Mutations in a minibinder against a HIT family protein

The target was a HIT family protein from Ktedonobacteraceae.

Target sequence: MDGCPFCATYEDLPFALGGILYEDDLVSAHHYYQDEEPNYLGHLLLRTKRHVPGLAELTEAEGQAIGLAVARLSKALKTCTGAEKVYVEAYYEVVPHLHLLLTARYPGTPQEFWRWKLGDWPDAPKGGAKEVTALCDRLRAHLSI

Starting binder sequence: SVLSEEEKRRKFLVTIGQISQGPSVTVVRLADGVEDEDEAREILDFFKNAVEEFLRERGYADFYDVSARRNEKGRLVVRVRRR

Structure prediction before any mutation:
């Protein structure tokens, strides 16, 4: 689909670093990344490879692939970051290509920053390219099956 | 220098694409090395207004804060925060 950032292959994604974390025939996952500010460590994006506008349009196979990926990615996040919770968000309001955002909520996160407010947490575990890549390497090691 | 129309369109598409990827804060570099303050202001106003209009047209204006500014490294950036 022209102009859809989620239809691109991993190499052409504008906000990704650290390599593919999880991939099968139907889905792909990577860590979110941008150069201008420190990145929240443990901010994963899982997308369908097909241009699917929302959950209601998934095939049964895609639903199964997403469910499995979410479980596996969440376990890897908890193991590698020590997260107490993994949030999963899916809105697709701006670009109608299904993607899920998985975010590690670390021990000691003040409750005022829980859920959608994690980005406002001044002391959140954040990093640049080196730290994101290191986390991705650890996650990938746990996701090898 | 002033961004070409193609560069403006490309930067705009990158910005809305990053908002879609879902972090609570989106930051996109618009330009680097723009020393002329009038030129910088023109770039910043253009992108802030374009992103705000895009969000307004889709009914999302109340869910985001949009700012555009020169950051501490001298780069022009647009920043979009989910409320």
């Amino acid at each position: 689909m022209d102009g859809c950032p989620f239809c691109a292959t991993y190499e052409d994604l504008p906000f990704a670093l650290g390599g593919i974390l999880y991939e099968d025939d139907l889905v792909s996952a990577h860590h979110y990344y941008q150069d201008e500010e420190p990145n929240y460590l443990g901010h994963l994006l899982l997308r369908t490879k097909r241009h699917v506008p929302g959950l209601a349009e998934l095939t049964e196979a895609e639903g199964q692939a997403i469910g499995l990926a979410v479980a596996r990615l969440s376990k890897a996040l908890k193991t590698c970051t020590g997260a107490e919770k993994v949030y999963v968000e899916a809105y697709y309001e701006v670009v109608p290509h299904l993607h899920l955002l998985l975010t590690a909520r670390y021990p000691g996160t003040p409750q005022e920053f829980w859920r959608w407010k994690l980005g406002d947490w001044p002391d959140a575990p954040k990093g640049g390219a080196k730290e994101v890549t290191a986390l991705c390497d650890r996650l990938r090691a746990h996701l090898s099956i | 220098s002033v961004l070409s129309e193609e560069e403006k369109r490309r930067k705009f598409l990158v910005t809305i694409g990053q908002i879609s990827q879902g972090p609570s804060v989106t930051v996109v570099r618009l330009a680097d090395g723009v020393e002329d303050e009038d030129e910088a202001r023109e770039i910043l106003d253009f992108f802030k207004n374009a992103v705000e209009e895009f969000l307004r047209e889709r009914g999302y204006a109340d869910f985001y804060d949009v700012s555009a500014r020169r950051n501490e490294k001298g780069r022009l950036v647009v920043r979009v925060r989910r409320r």

All structures and binding effects described here were computed predictions, and experiments might show otherwise.

1. The starting design served as the first reference. In its first helix, valine 14, which lay against target Phe15, was mutated to arginine. Predicted affinity was essentially unchanged, and the mutation was not kept. Arg14 only grazed target Pro14 and Phe15, suggesting that the valine's close nonpolar contact had contributed little.

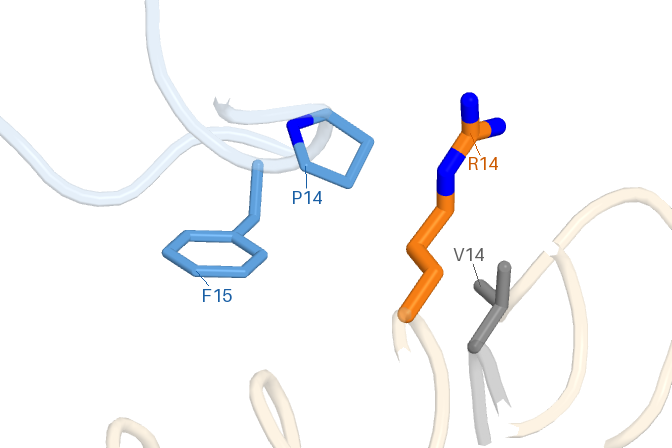
Valine 14 to arginine, with the old side chain in gray, the new one in orange, and target Pro14 and Phe15 in blue. Dashes in these pictures mark polar contacts in a single prediction; some don't hold up in repeat predictions, and the text doesn't count them.

2. Glutamine 18 to tryptophan, in the first helix, was combined with asparagine 71 to arginine, in the second strand. Gln18 had rested on target Phe15 and Tyr32, while Asn71 had scarcely reached target Glu36. The variant was predicted to bind about as tightly as the reference and was set aside. Trp18 additionally reached target Phe6 and Leu45, and Arg71 formed salt bridges with target Glu36 and Glu37 and a hydrogen bond to the Glu36 backbone. Why these additions brought no gain was unclear.

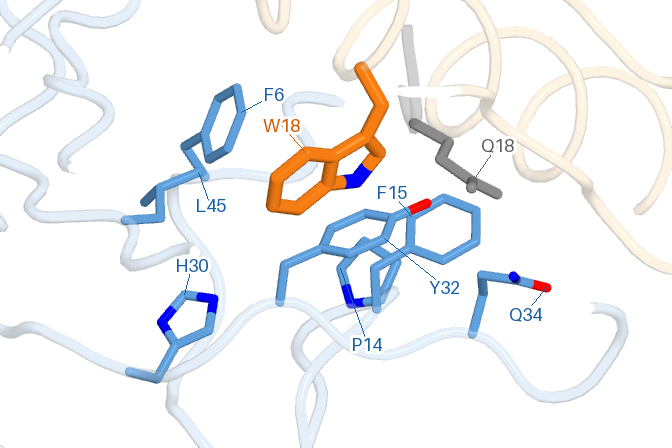
Glutamine 18 to tryptophan, near target Phe6, Phe15, Tyr32 and Leu45.

3. Glutamine 21, a first-helix residue lodged among target Phe6, Phe15 and Leu45, was mutated to methionine. Predicted binding was neither stronger nor weaker, so the reference stood. Met21 held on to Phe6 and Leu45 but left Phe15, and binder Tyr60 gained a hydrogen bond to target Glu93. The more hydrophobic side chain may have made up for the lost contact.

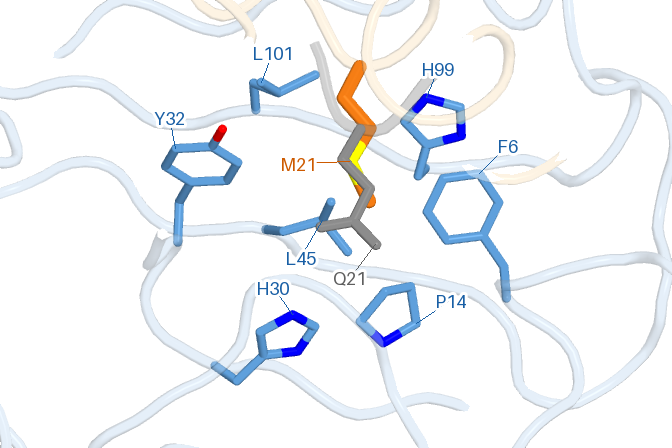
Glutamine 21 to methionine, among target Phe6, Tyr32 and Leu45.

4. Isoleucine 19 to tyrosine, in the first helix, was paired with arginine 82 to valine, in the third strand. Ile19 had contacted target Val94, and Arg82 had formed a salt bridge with target Glu89. Predicted affinity stayed level, and neither mutation was retained. Tyr19 still met Val94, while Val82 settled against target Trp116, possibly trading a charge pair for a nonpolar contact of similar worth.

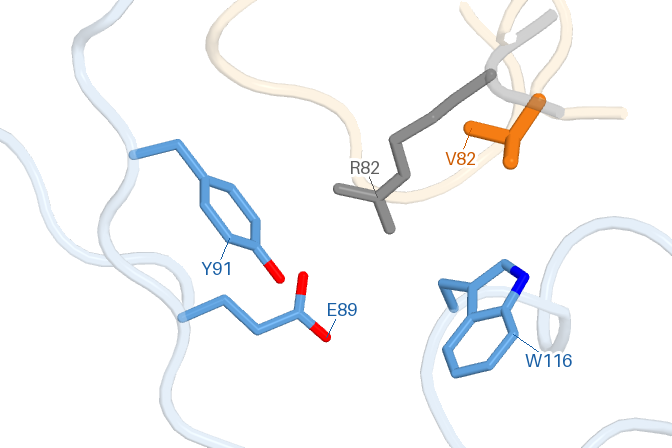
Arginine 82 to valine, beside target Glu89, Tyr91 and Trp116.

5. This variant carried glutamine 18 to methionine and, in the third strand, arginine 81 to asparagine. Gln18 had touched target Phe15 and Tyr32, and Arg81 had paired with target Asp120. It was expected to be a comparable binder and was not adopted. Met18 preserved the aromatic contacts, but Asn81 found no lasting partner, and binder Ser24 lost its hydrogen bond to the backbone of target Gly119. These polar links appeared dispensable.

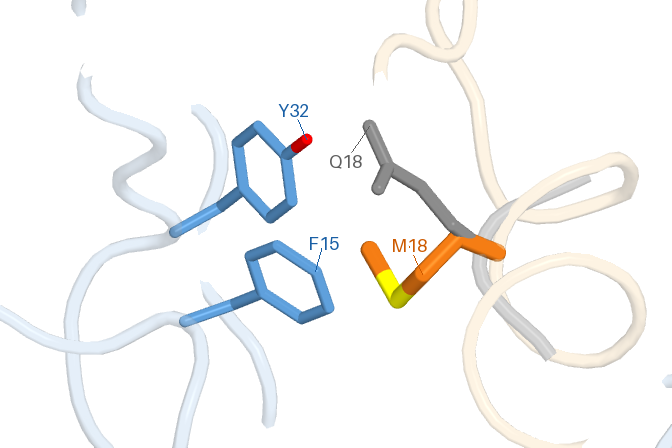
Glutamine 18 to methionine, near target Phe15 and Tyr32, with the old binder superimposed on the new pose.

6. Glutamine 18 to arginine was tested with valine 27 to leucine, in the first strand. Gln18 had faced target Phe15 and Tyr32, and Val27 had lain along target Glu36 and Glu37. The predicted stability of the complex hardly changed, leaving the reference in place. Arg18 added target Gln34 to its neighbors, whereas Leu27 kept only Glu37. The salt bridges of binder Arg79, Arg81 and Arg82 disappeared, perhaps offset by new contacts between the first helix and target Gly3, Pro5 and His99.

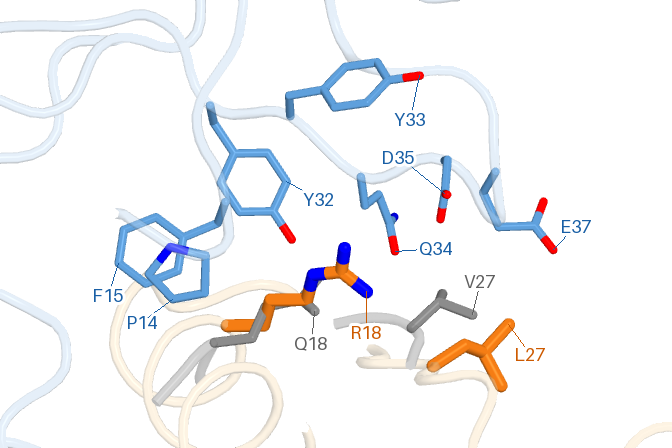
Glutamine 18 to arginine and valine 27 to leucine, with target Phe15, Tyr32, Gln34 and Glu37.

7. Glutamine 21 to leucine was combined with arginine 29 to asparagine, in the first strand. Gln21 had contacted target Phe6, Phe15 and Leu45, and Arg29 had formed a salt bridge with target Glu36. Predicted binding was similar, and the pair was dropped. Leu21 extended its contacts to target Tyr32 and Leu101, while Asn29 merely brushed Glu36. Added hydrophobic packing may have balanced the lost salt bridge, or neither may have mattered much.

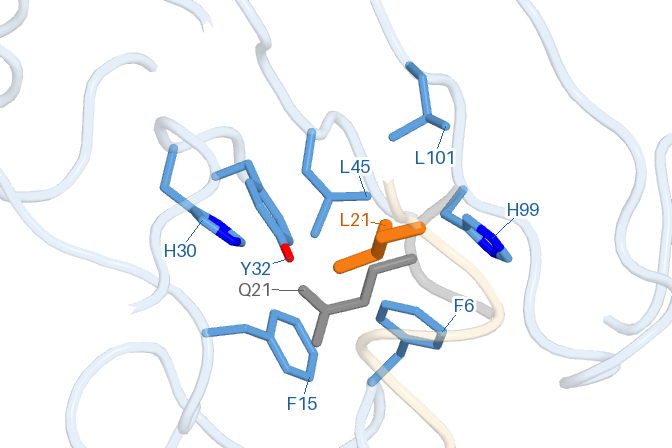
Glutamine 21 to leucine, among target Phe6, Phe15, Tyr32, Leu45 and Leu101.

8. Valine 27 to methionine was paired with phenylalanine 54 to aspartate, in the second helix. Val27 had touched target Glu36 and Glu37, and Phe54 had rested on target Val94. The pair was predicted to destabilize the complex and was rejected. The modelled pose was too uncertain for contacts to be assigned. Placing a charge where an aromatic ring had met the nonpolar Val94 was a plausible cause, although neither mutation was tested alone.

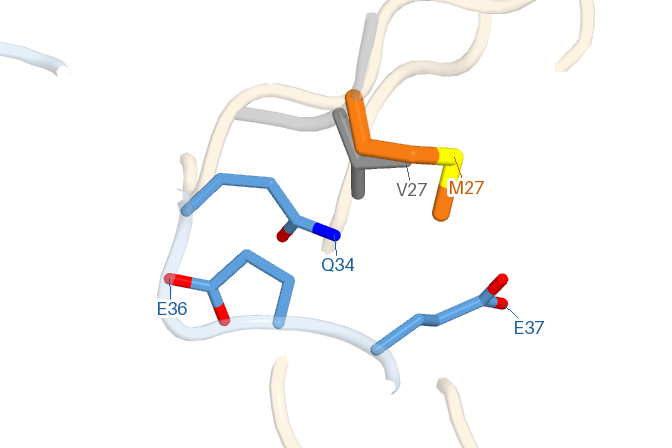
Valine 27 to methionine, near target Gln34, Glu36 and Glu37.

9. Glutamine 21 to methionine was tried with arginine 82 to tyrosine. Gln21 had sat against target Phe6, Phe15 and Leu45, and Arg82 had paired with target Glu89. The variant was predicted to bind much like the reference, which was retained. Met21 kept those neighbors and added target Tyr32, but Tyr82 made no persistent contact, and the binder's polar links to target Gly119 and Asp120 were lost. This edge of the interface again seemed to count for little.

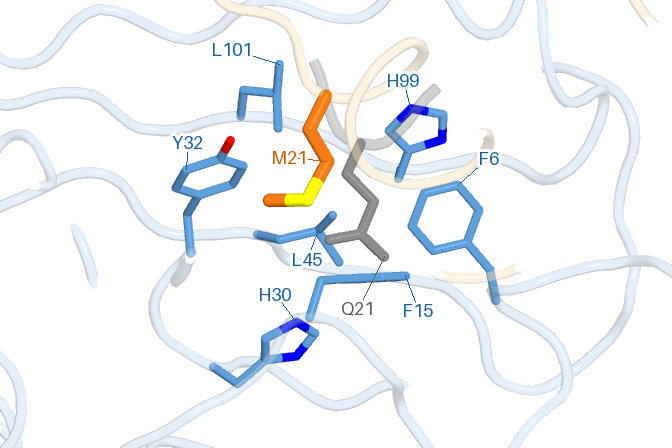
Glutamine 21 to methionine, with target Phe6, Phe15, Tyr32 and Leu45.

10. Arginine 82 to leucine, made alone, removed the charge that had paired with target Glu89. Predicted affinity held steady, and the mutation was not carried forward. Leu82 leaned on target Trp116, as valine had. Since tyrosine had been tolerated here without a stable partner, probably neither the salt bridge nor the Trp116 contact was important.

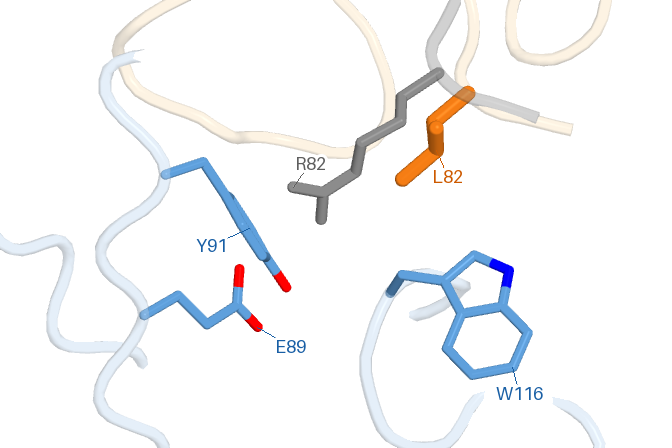
Arginine 82 to leucine, beside target Glu89, Tyr91 and Trp116.

11. Valine 28, a first-strand residue in marginal contact with target Phe15, was mutated to methionine. This was predicted neither to stabilize nor to destabilize the complex, and valine stayed. Met28 only skimmed target Glu36, and the salt bridge of binder Arg82 was lost. The position was probably too peripheral for a longer side chain to help.

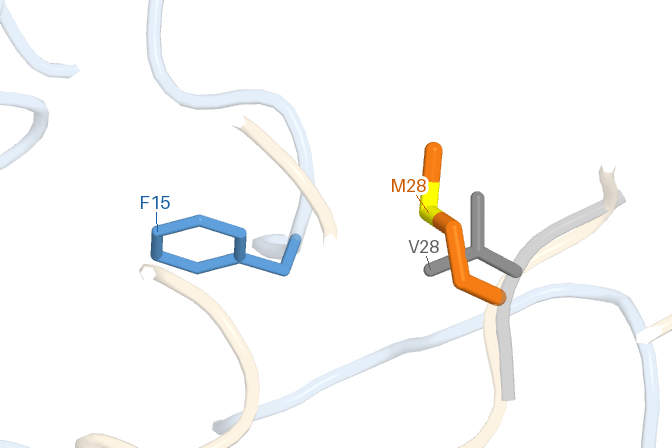
Valine 28 to methionine, near target Phe15.

12. In the second strand, tyrosine 64, which had lightly touched target Val94, was mutated to glutamate. Predicted binding remained about the same, and the reference was kept. Glu64 had no consistent target partner. Elsewhere, the first helix gained contacts with target Gly3, Pro5 and Tyr33, which may have compensated for polar links lost by binder Tyr60, Arg79 and Arg81.

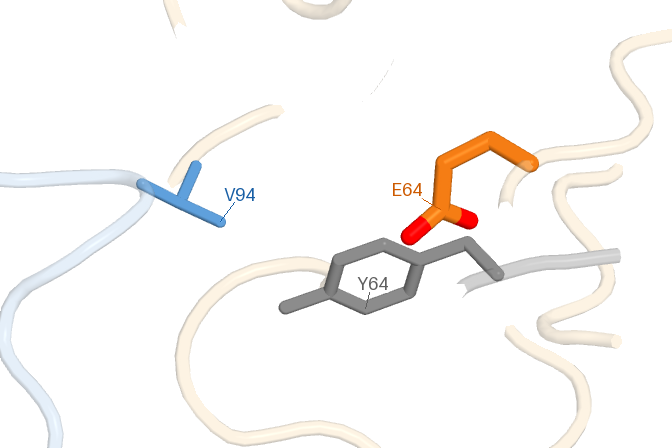
Tyrosine 64 to glutamate, near target Val94.

13. Arginine 29 to leucine was combined with tyrosine 60 to tryptophan, in a loop. Arg29 had formed a salt bridge with target Glu36, while Tyr60 had lain against target Glu93 and Val94 and hydrogen-bonded to the Glu93 backbone. The variant was expected to be no stronger or weaker a binder and was set aside. Leu29 and Trp60 kept the packing but not the polar bonds, suggesting that those bonds added little.

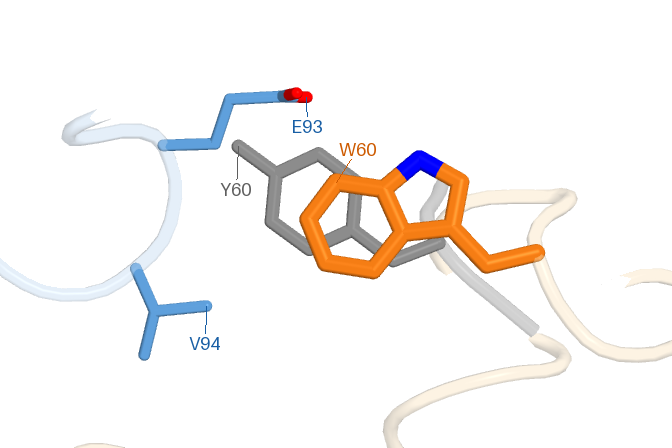
Tyrosine 60 to tryptophan, beside target Glu93 and Val94.

14. Glutamine 21, bordered by target Phe6, Phe15 and Leu45, was mutated to tryptophan. There was no appreciable shift in predicted affinity, so glutamine was retained. Trp21 kept these contacts and also reached target Pro14 and Tyr32. Together with the methionine and leucine variants, this implied that the site accepted hydrophobic bulk without rewarding it.

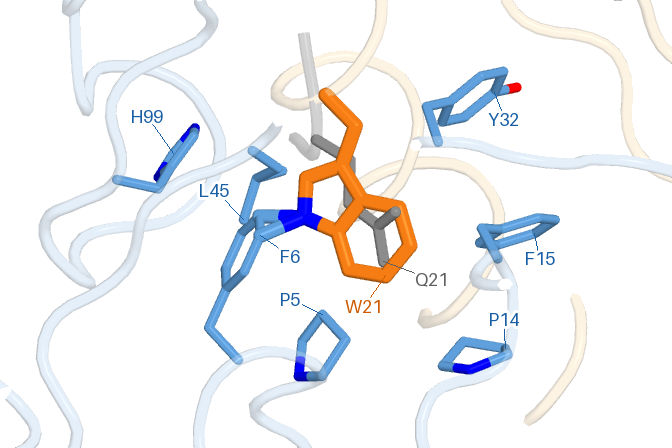
Glutamine 21 to tryptophan, among target Phe6, Pro14, Phe15, Tyr32 and Leu45.

15. Serine 20, in the first helix, was mutated to alanine. Ser20 had nestled against target Phe6 and Val95, hydrogen-bonding to the Val95 backbone and, through its own backbone, to target His99. Predicted affinity increased greatly, and this variant became the reference. Ala20 kept the packing and the His99 bond and also touched target Val94. Binder Leu13 and Ile16 met target Gly3 and Pro5, respectively, and the backbone of binder Val25 bonded to target Gln34. Binder Tyr60 lost its bond to the target backbone, and Arg81 and Arg82 lost their salt bridges. A hydroxyl is costly to strip of water, so a plain methyl group probably suited this largely nonpolar niche better, even without the serine's hydrogen bond.

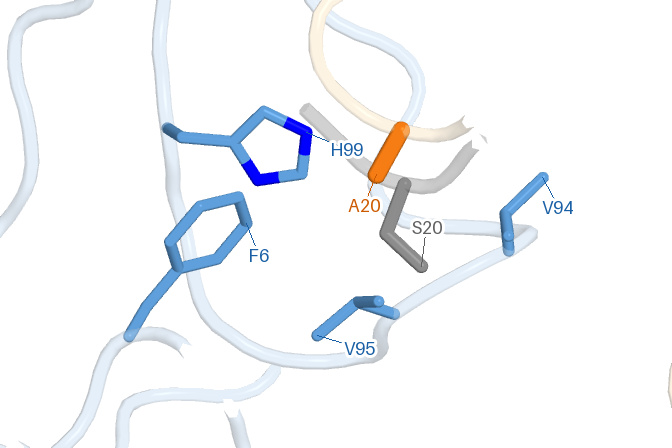
Serine 20 to alanine, among target Phe6, Val94, Val95 and His99.

16. In the new reference, glutamine 18 was mutated to serine. Gln18 had rested on target Phe15 and Tyr32 and hydrogen-bonded to the backbone of target Tyr33. The variant was predicted to bind more weakly and was discarded. Ser18 reached only Phe15, and among other shifts, binder Gln21 lost its hydrogen bonds to target His30 and His43. Serine was probably too short, since tryptophan, methionine and arginine had all reached Tyr32 and been tolerated in the earlier paired variants.

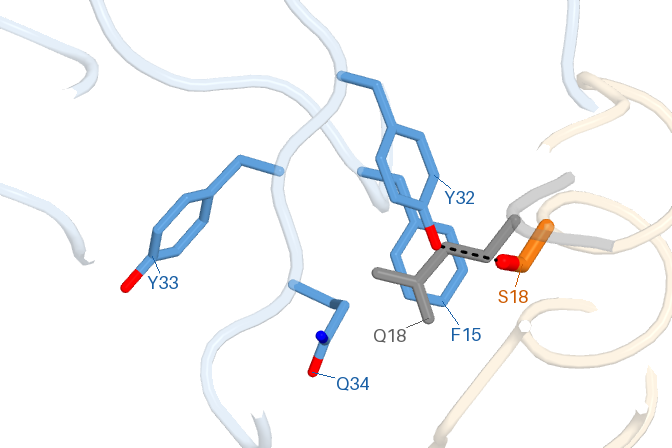
Glutamine 18 to serine, near target Phe15, Tyr32, Tyr33 and Gln34.

17. Tyrosine 60, the loop residue that contacted target Glu93 and Val94 and now hydrogen-bonded to the Glu93 side chain, was mutated to leucine. The mutation was predicted to stabilize the complex and joined Ala20 in the reference. Leu60 touched the same residues without the hydrogen bond, and binder Ile16 lost contact with target Pro5. The contacts alone did not explain the gain. A compact aliphatic side chain may have fitted better than a ring, in keeping with the lack of improvement in the variant carrying Trp60.

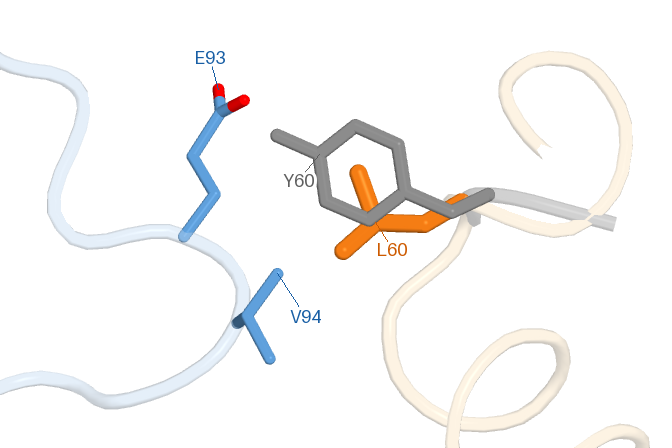
Tyrosine 60 to leucine, beside target Glu93 and Val94.

18. Valine 27 to threonine was combined with phenylalanine 54 to tyrosine. Val27 had lain along target Glu36 and Glu37, its backbone bonded to target Gln34, and Phe54 had rested on target Val94. Predicted binding was stronger, and both mutations were kept. The existing contacts at these positions persisted, while Thr27 added a hydrogen bond to Glu37 and Tyr54 bonded to the Val94 backbone. Introducing hydroxyls with little change of shape probably allowed new bonds without loss of packing, although the share of each mutation could not be separated.

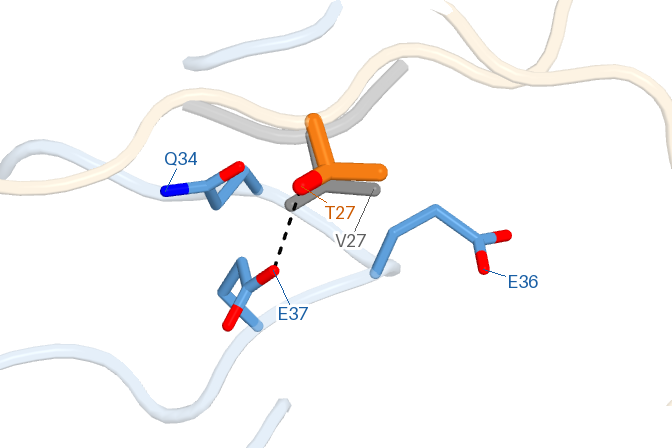
Valine 27 to threonine, near target Gln34, Glu36 and Glu37.

The best design overall carried serine 20 to alanine, valine 27 to threonine, phenylalanine 54 to tyrosine and tyrosine 60 to leucine. It was predicted to bind far more tightly than the starting design, and its interface was modelled with confidence.

Final binder sequence: SVLSEEEKRRKFLVTIGQIAQGPSVTTVRLADGVEDEDEAREILDFFKNAVEEYLRERGLADFYDVSARRNEKGRLVVRVRRR

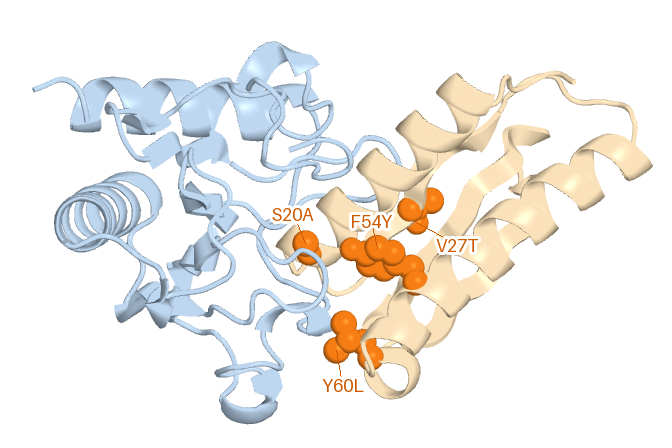
The whole final complex, with the target in pale blue, the binder in pale orange and the side chains that differ from the start as orange spheres.

Against this target, the predictions favored a first helix seated on target Phe6, Phe15, Tyr32, Val94 and Val95. The clearest preference was for small, nonpolar alanine over serine at binder position 20, whose backbone bonded to target His99. Binder position 18 appeared to need a side chain long enough to reach target Tyr32, such as glutamine. Around target Glu93 and Val94, the predictions favored leucine at binder position 60. They also favored, as a pair, an aromatic ring with a hydroxyl at binder position 54, facing target Val94, and a small branched residue with a hydroxyl at position 27, facing target Glu37.

The choices to avoid, by the same predictions, were serine at binder position 18 or 20 and, with less structural support, aspartate 54 together with methionine 27. Added hydrophobic bulk at binder position 21 brought no predicted gain, and variants that added or removed salt bridges at positions 29, 71, 81 and 82 made little difference. Overall, predicted affinity seemed to depend more on matching side-chain size and polarity to a few sites than on accumulating contacts.